# Antibody variants against a Leptospira STAS domain protein

The target was a STAS domain protein from Leptospira, possibly one domain of a longer chain.

Target sequence: MSETPETIEITPDLATLFNDYYAFRTVLMDAVAKKPKNIVLNLGGIPMMNSVAISSLVWFLKNARSQGISCTISAIHPDLLNTFEILNLKEYLDAQ

Starting antibody Fv: VH: QVQLVQSGAEVKKPGSSVKVSCKASGGTAKRYTISWVRQAPGQGLEYLGWILVEYGITKYNEKFKGRVTITADKSTSTAYMELSSLRSEDTAVYYCARTDLINVLDDPLPYWGQGTMVTVSS VL: DVVMTQSPLSLPVTLGQPASISCRSSQSLVNDTGDNLLYWFQQRPGQSPRRLIYKASNRDSGVPDRFSGSGSGTDFTLKISRVEAEDVGVYYCMQDIQSIPTFGQGTKLEIK

The predicted pose of the binder on its target:
């Protein structure tokens, strides 16, 4: 018997994203593994990501949604949003 | 386009410190990293660390155990690398290199400085 | 840490002949979206390094088409189809899948 959390909230830190990409990836993977109803991701304080972090975020969004988890991006820094537009990855943000 | 000009060659004694500068010009990116890479005579390239200039975020190669400090002055577009407790094996050419973050997936180290020779002699 | 191993370390080549340089990593360099974060640099005698290839197979602007990169995962190759005198120098592979990149030992290409 396990508890299914209703919502998991994730707010990454810019320094951690650049200094320890694997910490960010681990947080995302752990959230998916708990199979919540909702994951809320706050990217309002993140003006940029390196390519490794972007690839992990994209993978996370695809994987979580394929399992029926609702993913909401509660805020996104304008510069990061522009980055996703330039990379043709904006579609991954549209679902929430 | 982007140009990186480094400070001149230095001769240092063991136990002292050296601070090498790297002035960037000609770039339009607001956000970029400056990386430091060294090359001992006849040897390969060794990465020291980097600074994300806009935010002062740094990362260092653990091999240097806190002997490396990387800083930047945004107003002059200049990055600095200071190496302390110098040893003879620190004799090397020290390069700065820049990665622009305009397109996020700009791949690393397209722009390099001319190099700064640091000689540590007893 | 990801260890990058190049072979050969010394590569004498006759002008006009092909050259091939191998690079192996101790871990996969593939990120979550399938890109190989492997890069090739050329350092001519007395000069700063110059990036030749990004993401394993993409030539930088201004790099002659006789240079090509290939491979994936842990095994990568830089090829020069017809070596010219200006290709003399040391070639390095570099990984960028971690927050501190690491370089291979270098391959010295010489004209024999």

The site included target helix residues Leu14, Phe18, Asn19, Ser51, Ser55, Asp79 and Leu87, together with the loop from Pro47 to Asn50. All complexes were modelled, and the outcomes drawn from them were predictions rather than measurements. Numbering was sequential along each chain. Each design was built on the running best and compared with it, and only mutations that improved on it were carried forward.

## Heavy-chain CDR-H2 and the surrounding loops

Heavy-chain Y55V with K59Q was predicted to diminish binding. Tyr55 had rested against target Leu14 and Pro47, while Lys59 had hydrogen-bonded to the backbone of target Asn19. Shorter side chains may have missed these partners, but the variant could not be placed reliably.

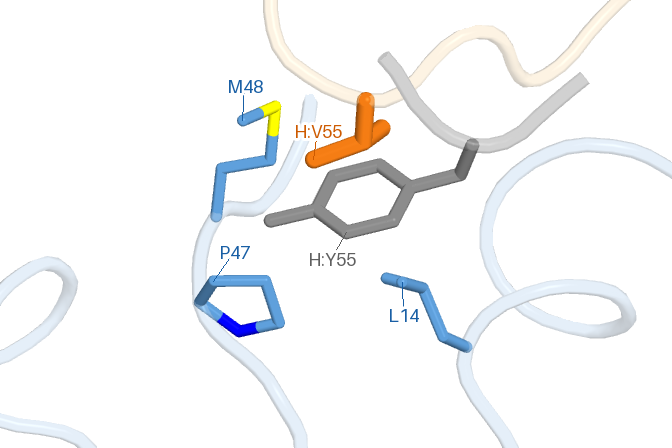
Heavy-chain Y55V, with the old side chain gray, the new one orange, and target Leu14, Pro47 and Met48 blue. Dashes in these pictures mark polar contacts in a single prediction; only those that persist from model to model count as bonds in the text.

Light-chain N31D with D96E left predicted binding about the same. Asp31 only grazed target Ser55, where asparagine had packed, and either acid at position 96 made marginal contact with target Val52.

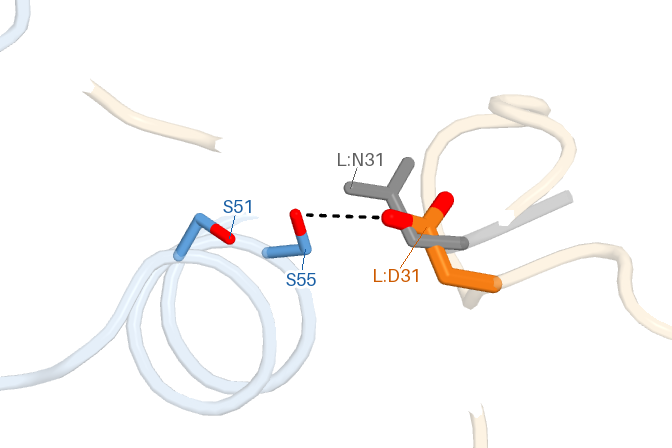
Light-chain N31D beside target Ser51 and Ser55.

Heavy-chain R31S also made little predicted difference. Arginine had contacted target Pro47 and Met48 and formed a salt bridge with Asp79. Serine kept only the Met48 contact, so the bridge appeared dispensable in this background.

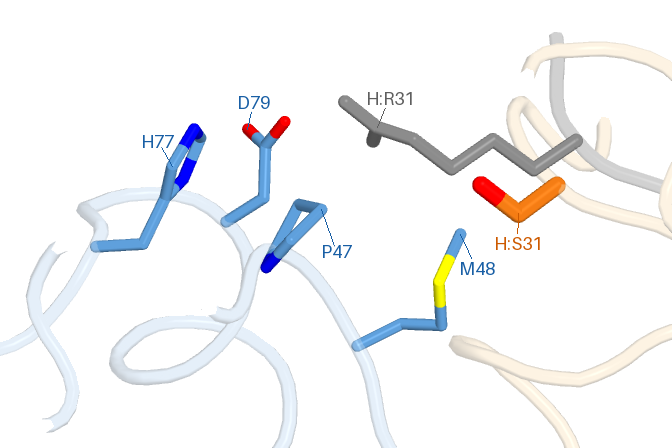
Heavy-chain R31S with target Pro47, Met48 and Asp79.

Combining heavy-chain I57N and L105G was predicted to diminish binding. Ile57 had covered target Leu14 and Ala15, whereas Leu105 had only brushed target Ser51. No dependable complex emerged, though polar asparagine plausibly suited the nonpolar Leu14 patch poorly.

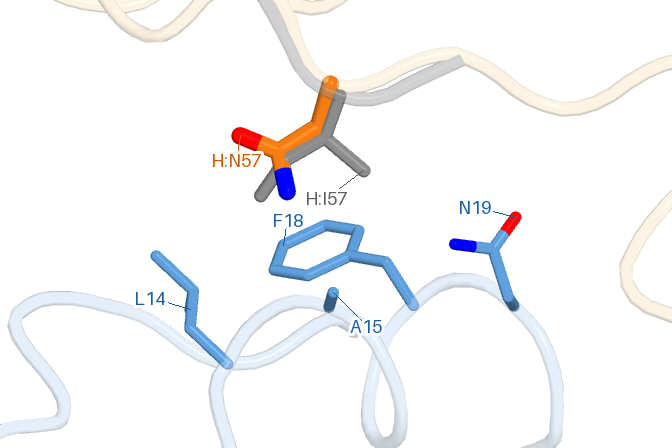
Heavy-chain I57N, laid onto the earlier design's pose, near target Leu14 and Ala15.

Heavy-chain I57P alone was likewise predicted to diminish binding, and its placement was uncertain. Proline may have distorted the backbone or, like asparagine, failed to replace isoleucine's packing against target Leu14 and Ala15.

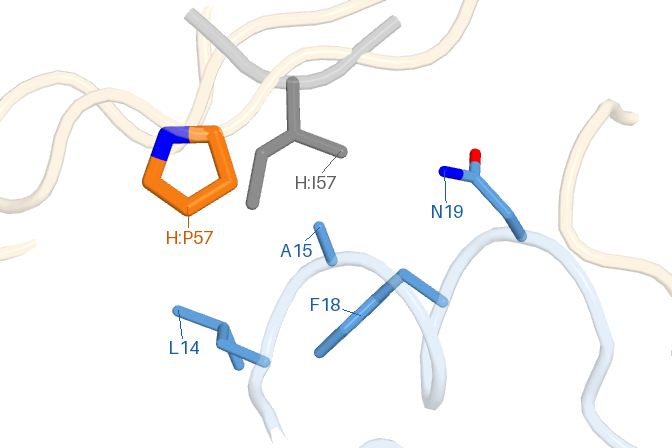
Heavy-chain I57P near target Leu14, Ala15 and Phe18.

## Heavy-chain CDR-H3 and the light-chain loops

Heavy-chain V104G with light-chain T33F was predicted to boost binding and became the running best. Glycine gave up valine's contact with target Leu87 and lay lightly against several target residues, including Met49 and Thr83. Phe33 kept threonine's contacts with target Ser55 and Val58 and added Ile54. Either reduced crowding or wider nonpolar packing could have helped.

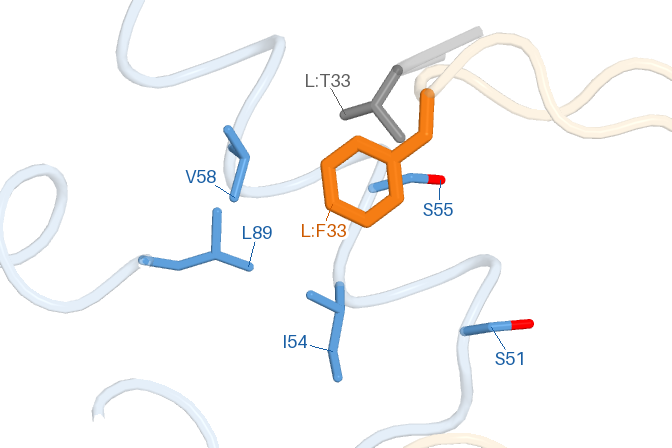
Light-chain T33F with target Ile54, Ser55 and Val58.

Light-chain S99F was predicted to diminish binding. Serine had sat against target Asn19 and hydrogen-bonded to its backbone. The variant yielded no trustworthy arrangement, but a rigid ring may have been too bulky for this polar spot.

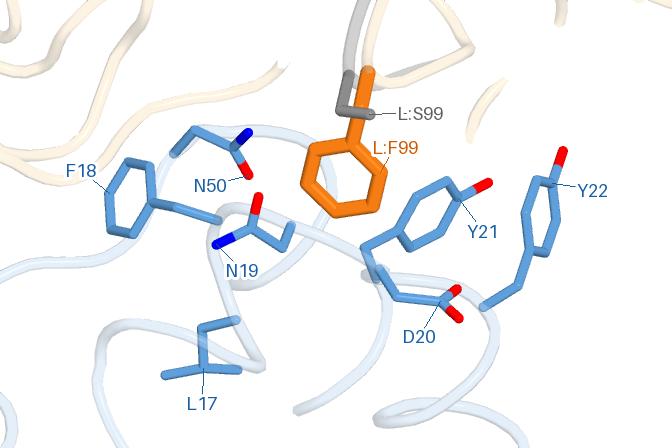
Light-chain S99F among target Asn19, Asp20 and Tyr21.

Heavy-chain L101F was predicted to boost binding greatly and was carried forward. Phenylalanine retained leucine's contacts with target Phe18 and Met48 and also reached Asn50. Its broad, flat ring probably filled the space beside the aromatic and methionine side chains more completely.

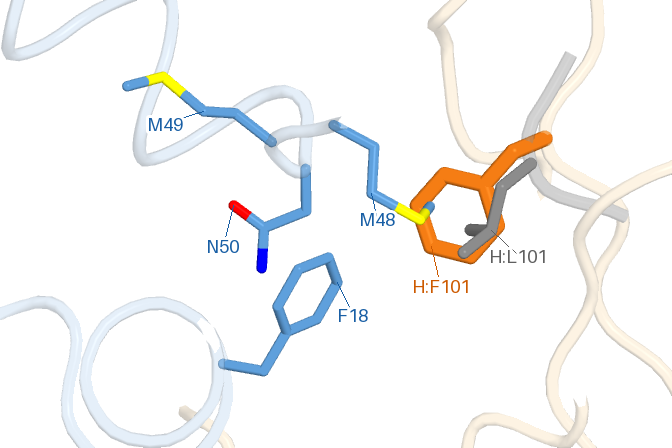
Heavy-chain L101F with target Phe18, Met48 and Asn50.

Together, light-chain F33I and Q98W were predicted to diminish binding. Ile33 kept target Ser55 but lost Ile54 and Val58, and light-chain Asp32 lost its backbone hydrogen bond to Ser55. Trp98 packed against target Tyr22, which glutamine had only skimmed, apparently without compensating.

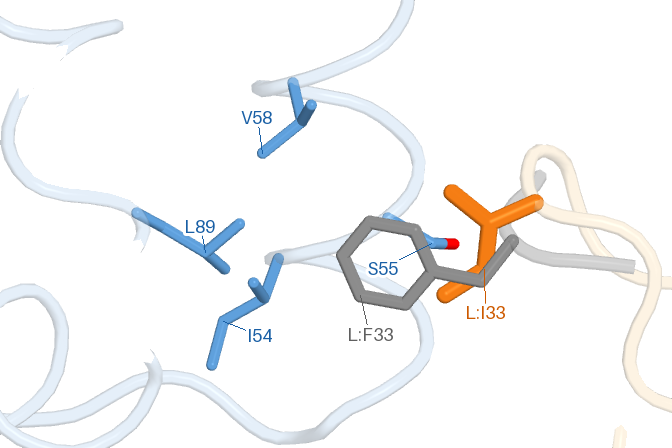
Light-chain F33I beside target Ile54, Ser55 and Val58.

The single mutation heavy-chain D106G was predicted to diminish binding. Aspartate had contacted target Asn50 and hydrogen-bonded to both the backbone and side chain of Ser51. Glycine held no stable contact, suggesting that the carboxylate had served as a polar anchor.

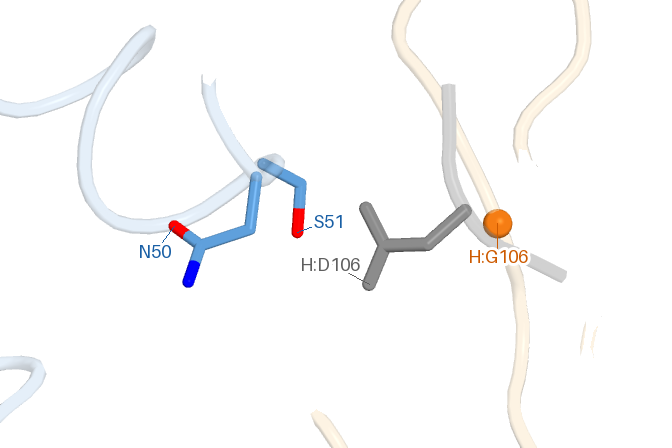
Heavy-chain D106G with target Asn50 and Ser51.

A design carrying heavy-chain K59L, F101I and N103F was predicted to diminish binding sharply. Leu59 traded the hydrogen bond to target Asn19 for contact with Phe18. Ile101 kept target Met48 but lost Phe18 and Asn50, while Phe103 met target Ile86 as asparagine had. Packing by heavy-chain Leu52, Tyr55 and Ile57 also thinned. These losses seemingly outweighed gains that included a hydrogen bond from Tyr55 to target Asp79.

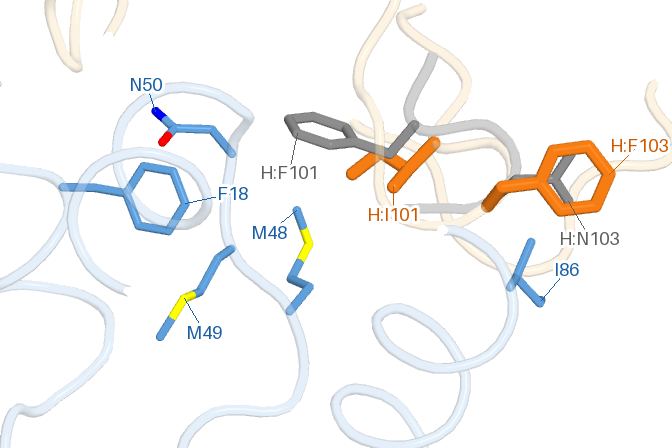
Heavy-chain F101I and N103F with target Phe18, Met48, Asn50 and Ile86.

## The flanks near target Asp79, Ser55 and Asn19

Heavy-chain R31W and L52V with light-chain D96M were predicted to diminish binding. Trp31 added contact with target Pro47 but could not form the salt bridge to Asp79. The shorter Val52 kept target Phe18 and lost Met48, while position 96 still scarcely reached target Val52.

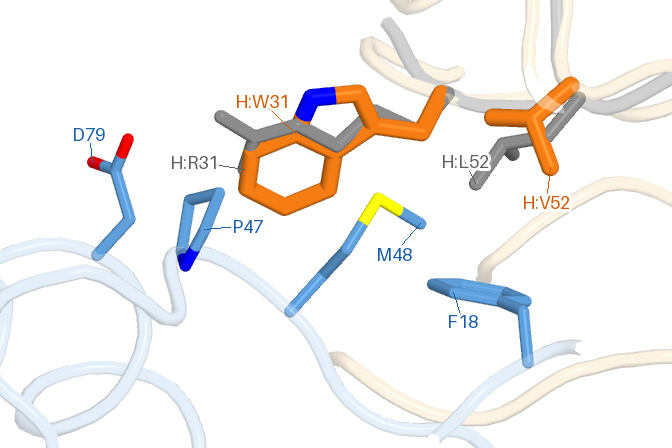
Heavy-chain R31W and L52V with target Phe18, Pro47, Met48 and Asp79.

Heavy-chain L105F with light-chain D96L left predicted binding essentially unchanged. Phe105 lost leucine's contacts with target Ser51 and Leu87, though heavy-chain Asp106 gained packing against Ser51, perhaps offsetting this. Position 96 merely shifted its faint contact from target Val52 to Tyr21.

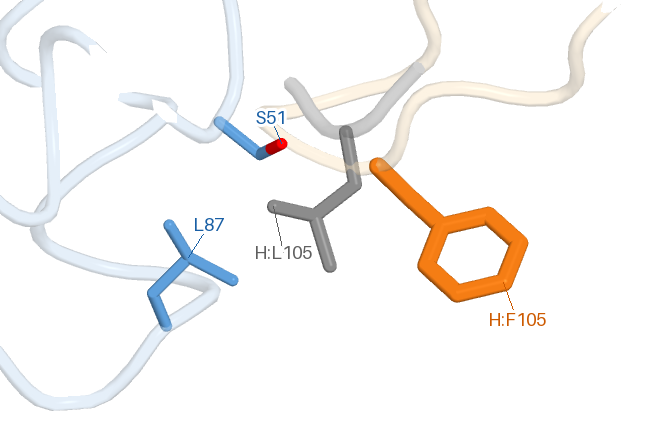
Heavy-chain L105F near target Ser51 and Leu87.

Heavy-chain R31Y and L105I, joined by light-chain F33L, were predicted to diminish binding. Tyr31 replaced the salt bridge to target Asp79 with a hydrogen bond, Ile105 made no lasting contact, and Leu33 lost target Ile54. Heavy-chain Asp106 also lost its bond to the target Ser51 backbone. No single cause could be separated.

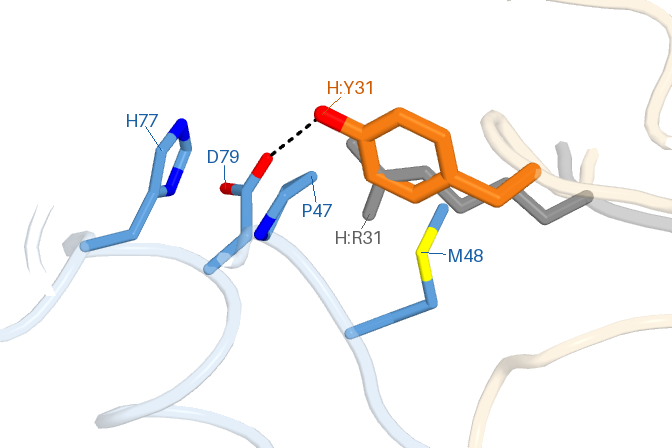
Heavy-chain R31Y beside target Pro47, Met48 and Asp79.

With heavy-chain L105N and light-chain L37P and S99G, predicted binding stayed roughly level. None of the new residues engaged the target steadily, and the hydrogen bond from position 99 to target Asn19 disappeared. New packing elsewhere, against target Pro47, Ser51 and Ser56, may have balanced the losses.

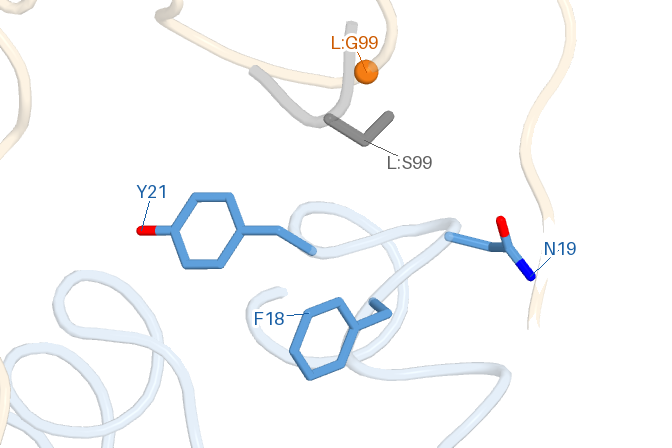
Light-chain S99G near target Phe18, Asn19 and Tyr21.

Heavy-chain L105I with light-chain F33A and S99E was predicted to boost binding, giving a new running best. Glu99 spanned target Asn19, Asp20 and Tyr21 and hydrogen-bonded to the Tyr21 backbone, despite the nearby negative charge of Asp20. Ile105 retained target Leu87, while Ala33 only grazed target Ser55. Heavy-chain Thr58 and Asn103 gained backbone hydrogen bonds to target Asn19 and Thr83, respectively. The new bonds may have outweighed the lost ring packing and light-chain Asp32's lost bonds to target Arg25 and Ser56.

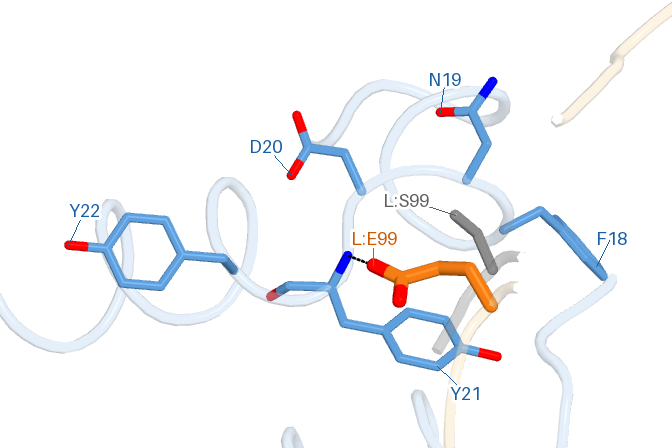
Light-chain S99E with target Asn19, Asp20 and Tyr21.

Pairing heavy-chain G104Y with light-chain N31G was predicted to diminish binding severely. Tyr104 pressed against target Asp79 and Thr83, and heavy-chain Asn103 lost its backbone bond to Thr83, possibly because the ring displaced the loop. Gly31 also lost asparagine's contact with target Ser55, so either mutation could have contributed.

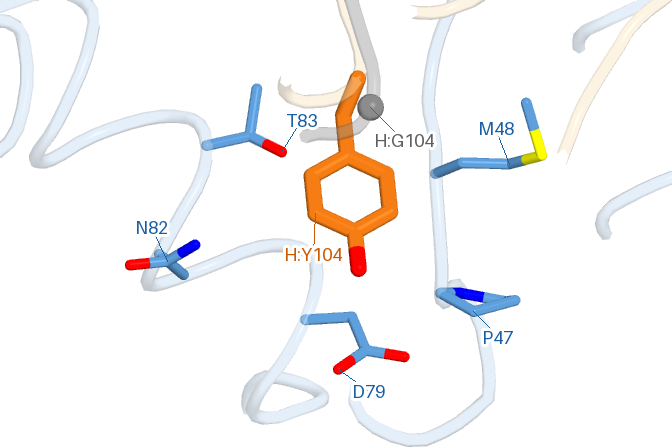
Heavy-chain G104Y beside target Asp79, Asn82 and Thr83.

Heavy-chain R31L alone was predicted to diminish binding greatly. Leucine kept target Met48 but lost the Asp79 salt bridge, and backbone hydrogen bonds from other loops to target Thr83 and Ser55 vanished. Because serine had been tolerated earlier, the bridge may have mattered more in this background, or leucine may have been a poorer neighbour for the acid.

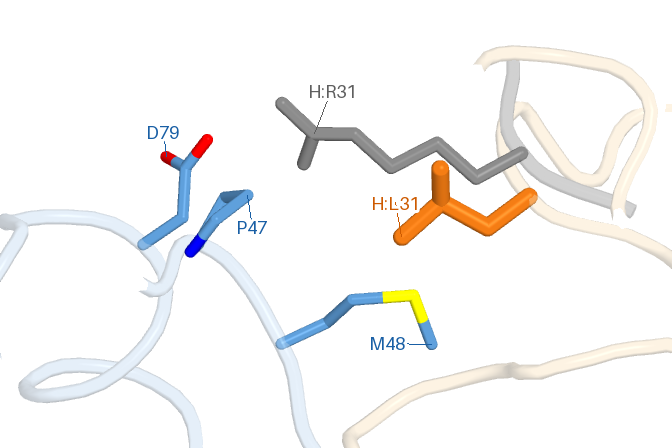
Heavy-chain R31L with target Pro47, Met48 and Asp79.

## The whole interface

The best design overall carried heavy-chain L101F, V104G and L105I with light-chain T33A and S99E, and was predicted to bind far better than the start.

Final design: VH: QVQLVQSGAEVKKPGSSVKVSCKASGGTAKRYTISWVRQAPGQGLEYLGWILVEYGITKYNEKFKGRVTITADKSTSTAYMELSSLRSEDTAVYYCARTDFINGIDDPLPYWGQGTMVTVSS VL: DVVMTQSPLSLPVTLGQPASISCRSSQSLVNDAGDNLLYWFQQRPGQSPRRLIYKASNRDSGVPDRFSGSGSGTDFTLKISRVEAEDVGVYYCMQDIQEIPTFGQGTKLEIK

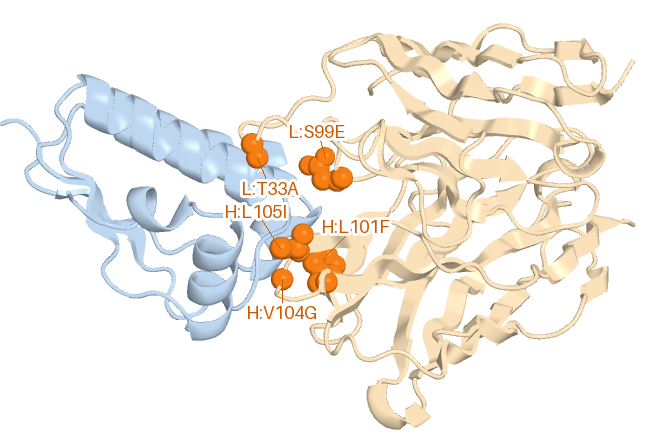
The final complex, with the target pale blue, the binder pale orange and side chains differing from the start as orange spheres.

The predictions favored nonpolar coverage of target Phe18 and Met48, most clearly by an aromatic ring at heavy-chain position 101. Heavy-chain Trp50, Leu52, Tyr55 and Ile57 continued that surface toward target Leu14 and Ala15. Around it, they favored polar anchors: heavy-chain Asp106 at target Ser51, heavy-chain Arg31 at target Asp79 in the final background, and probably heavy-chain Lys59 at target Asn19.

Glycine at heavy-chain 104 and glutamate at light-chain 99 were favored only as parts of combinations. Heavy-chain 105 and light-chain 96 tolerated varied side chains, and light-chain 33 showed no simple size preference. The predictions argued against bulky rings at light-chain 99 and probably heavy-chain 104, proline at heavy-chain 57, and trading the polar anchors for glycine or hydrophobic side chains.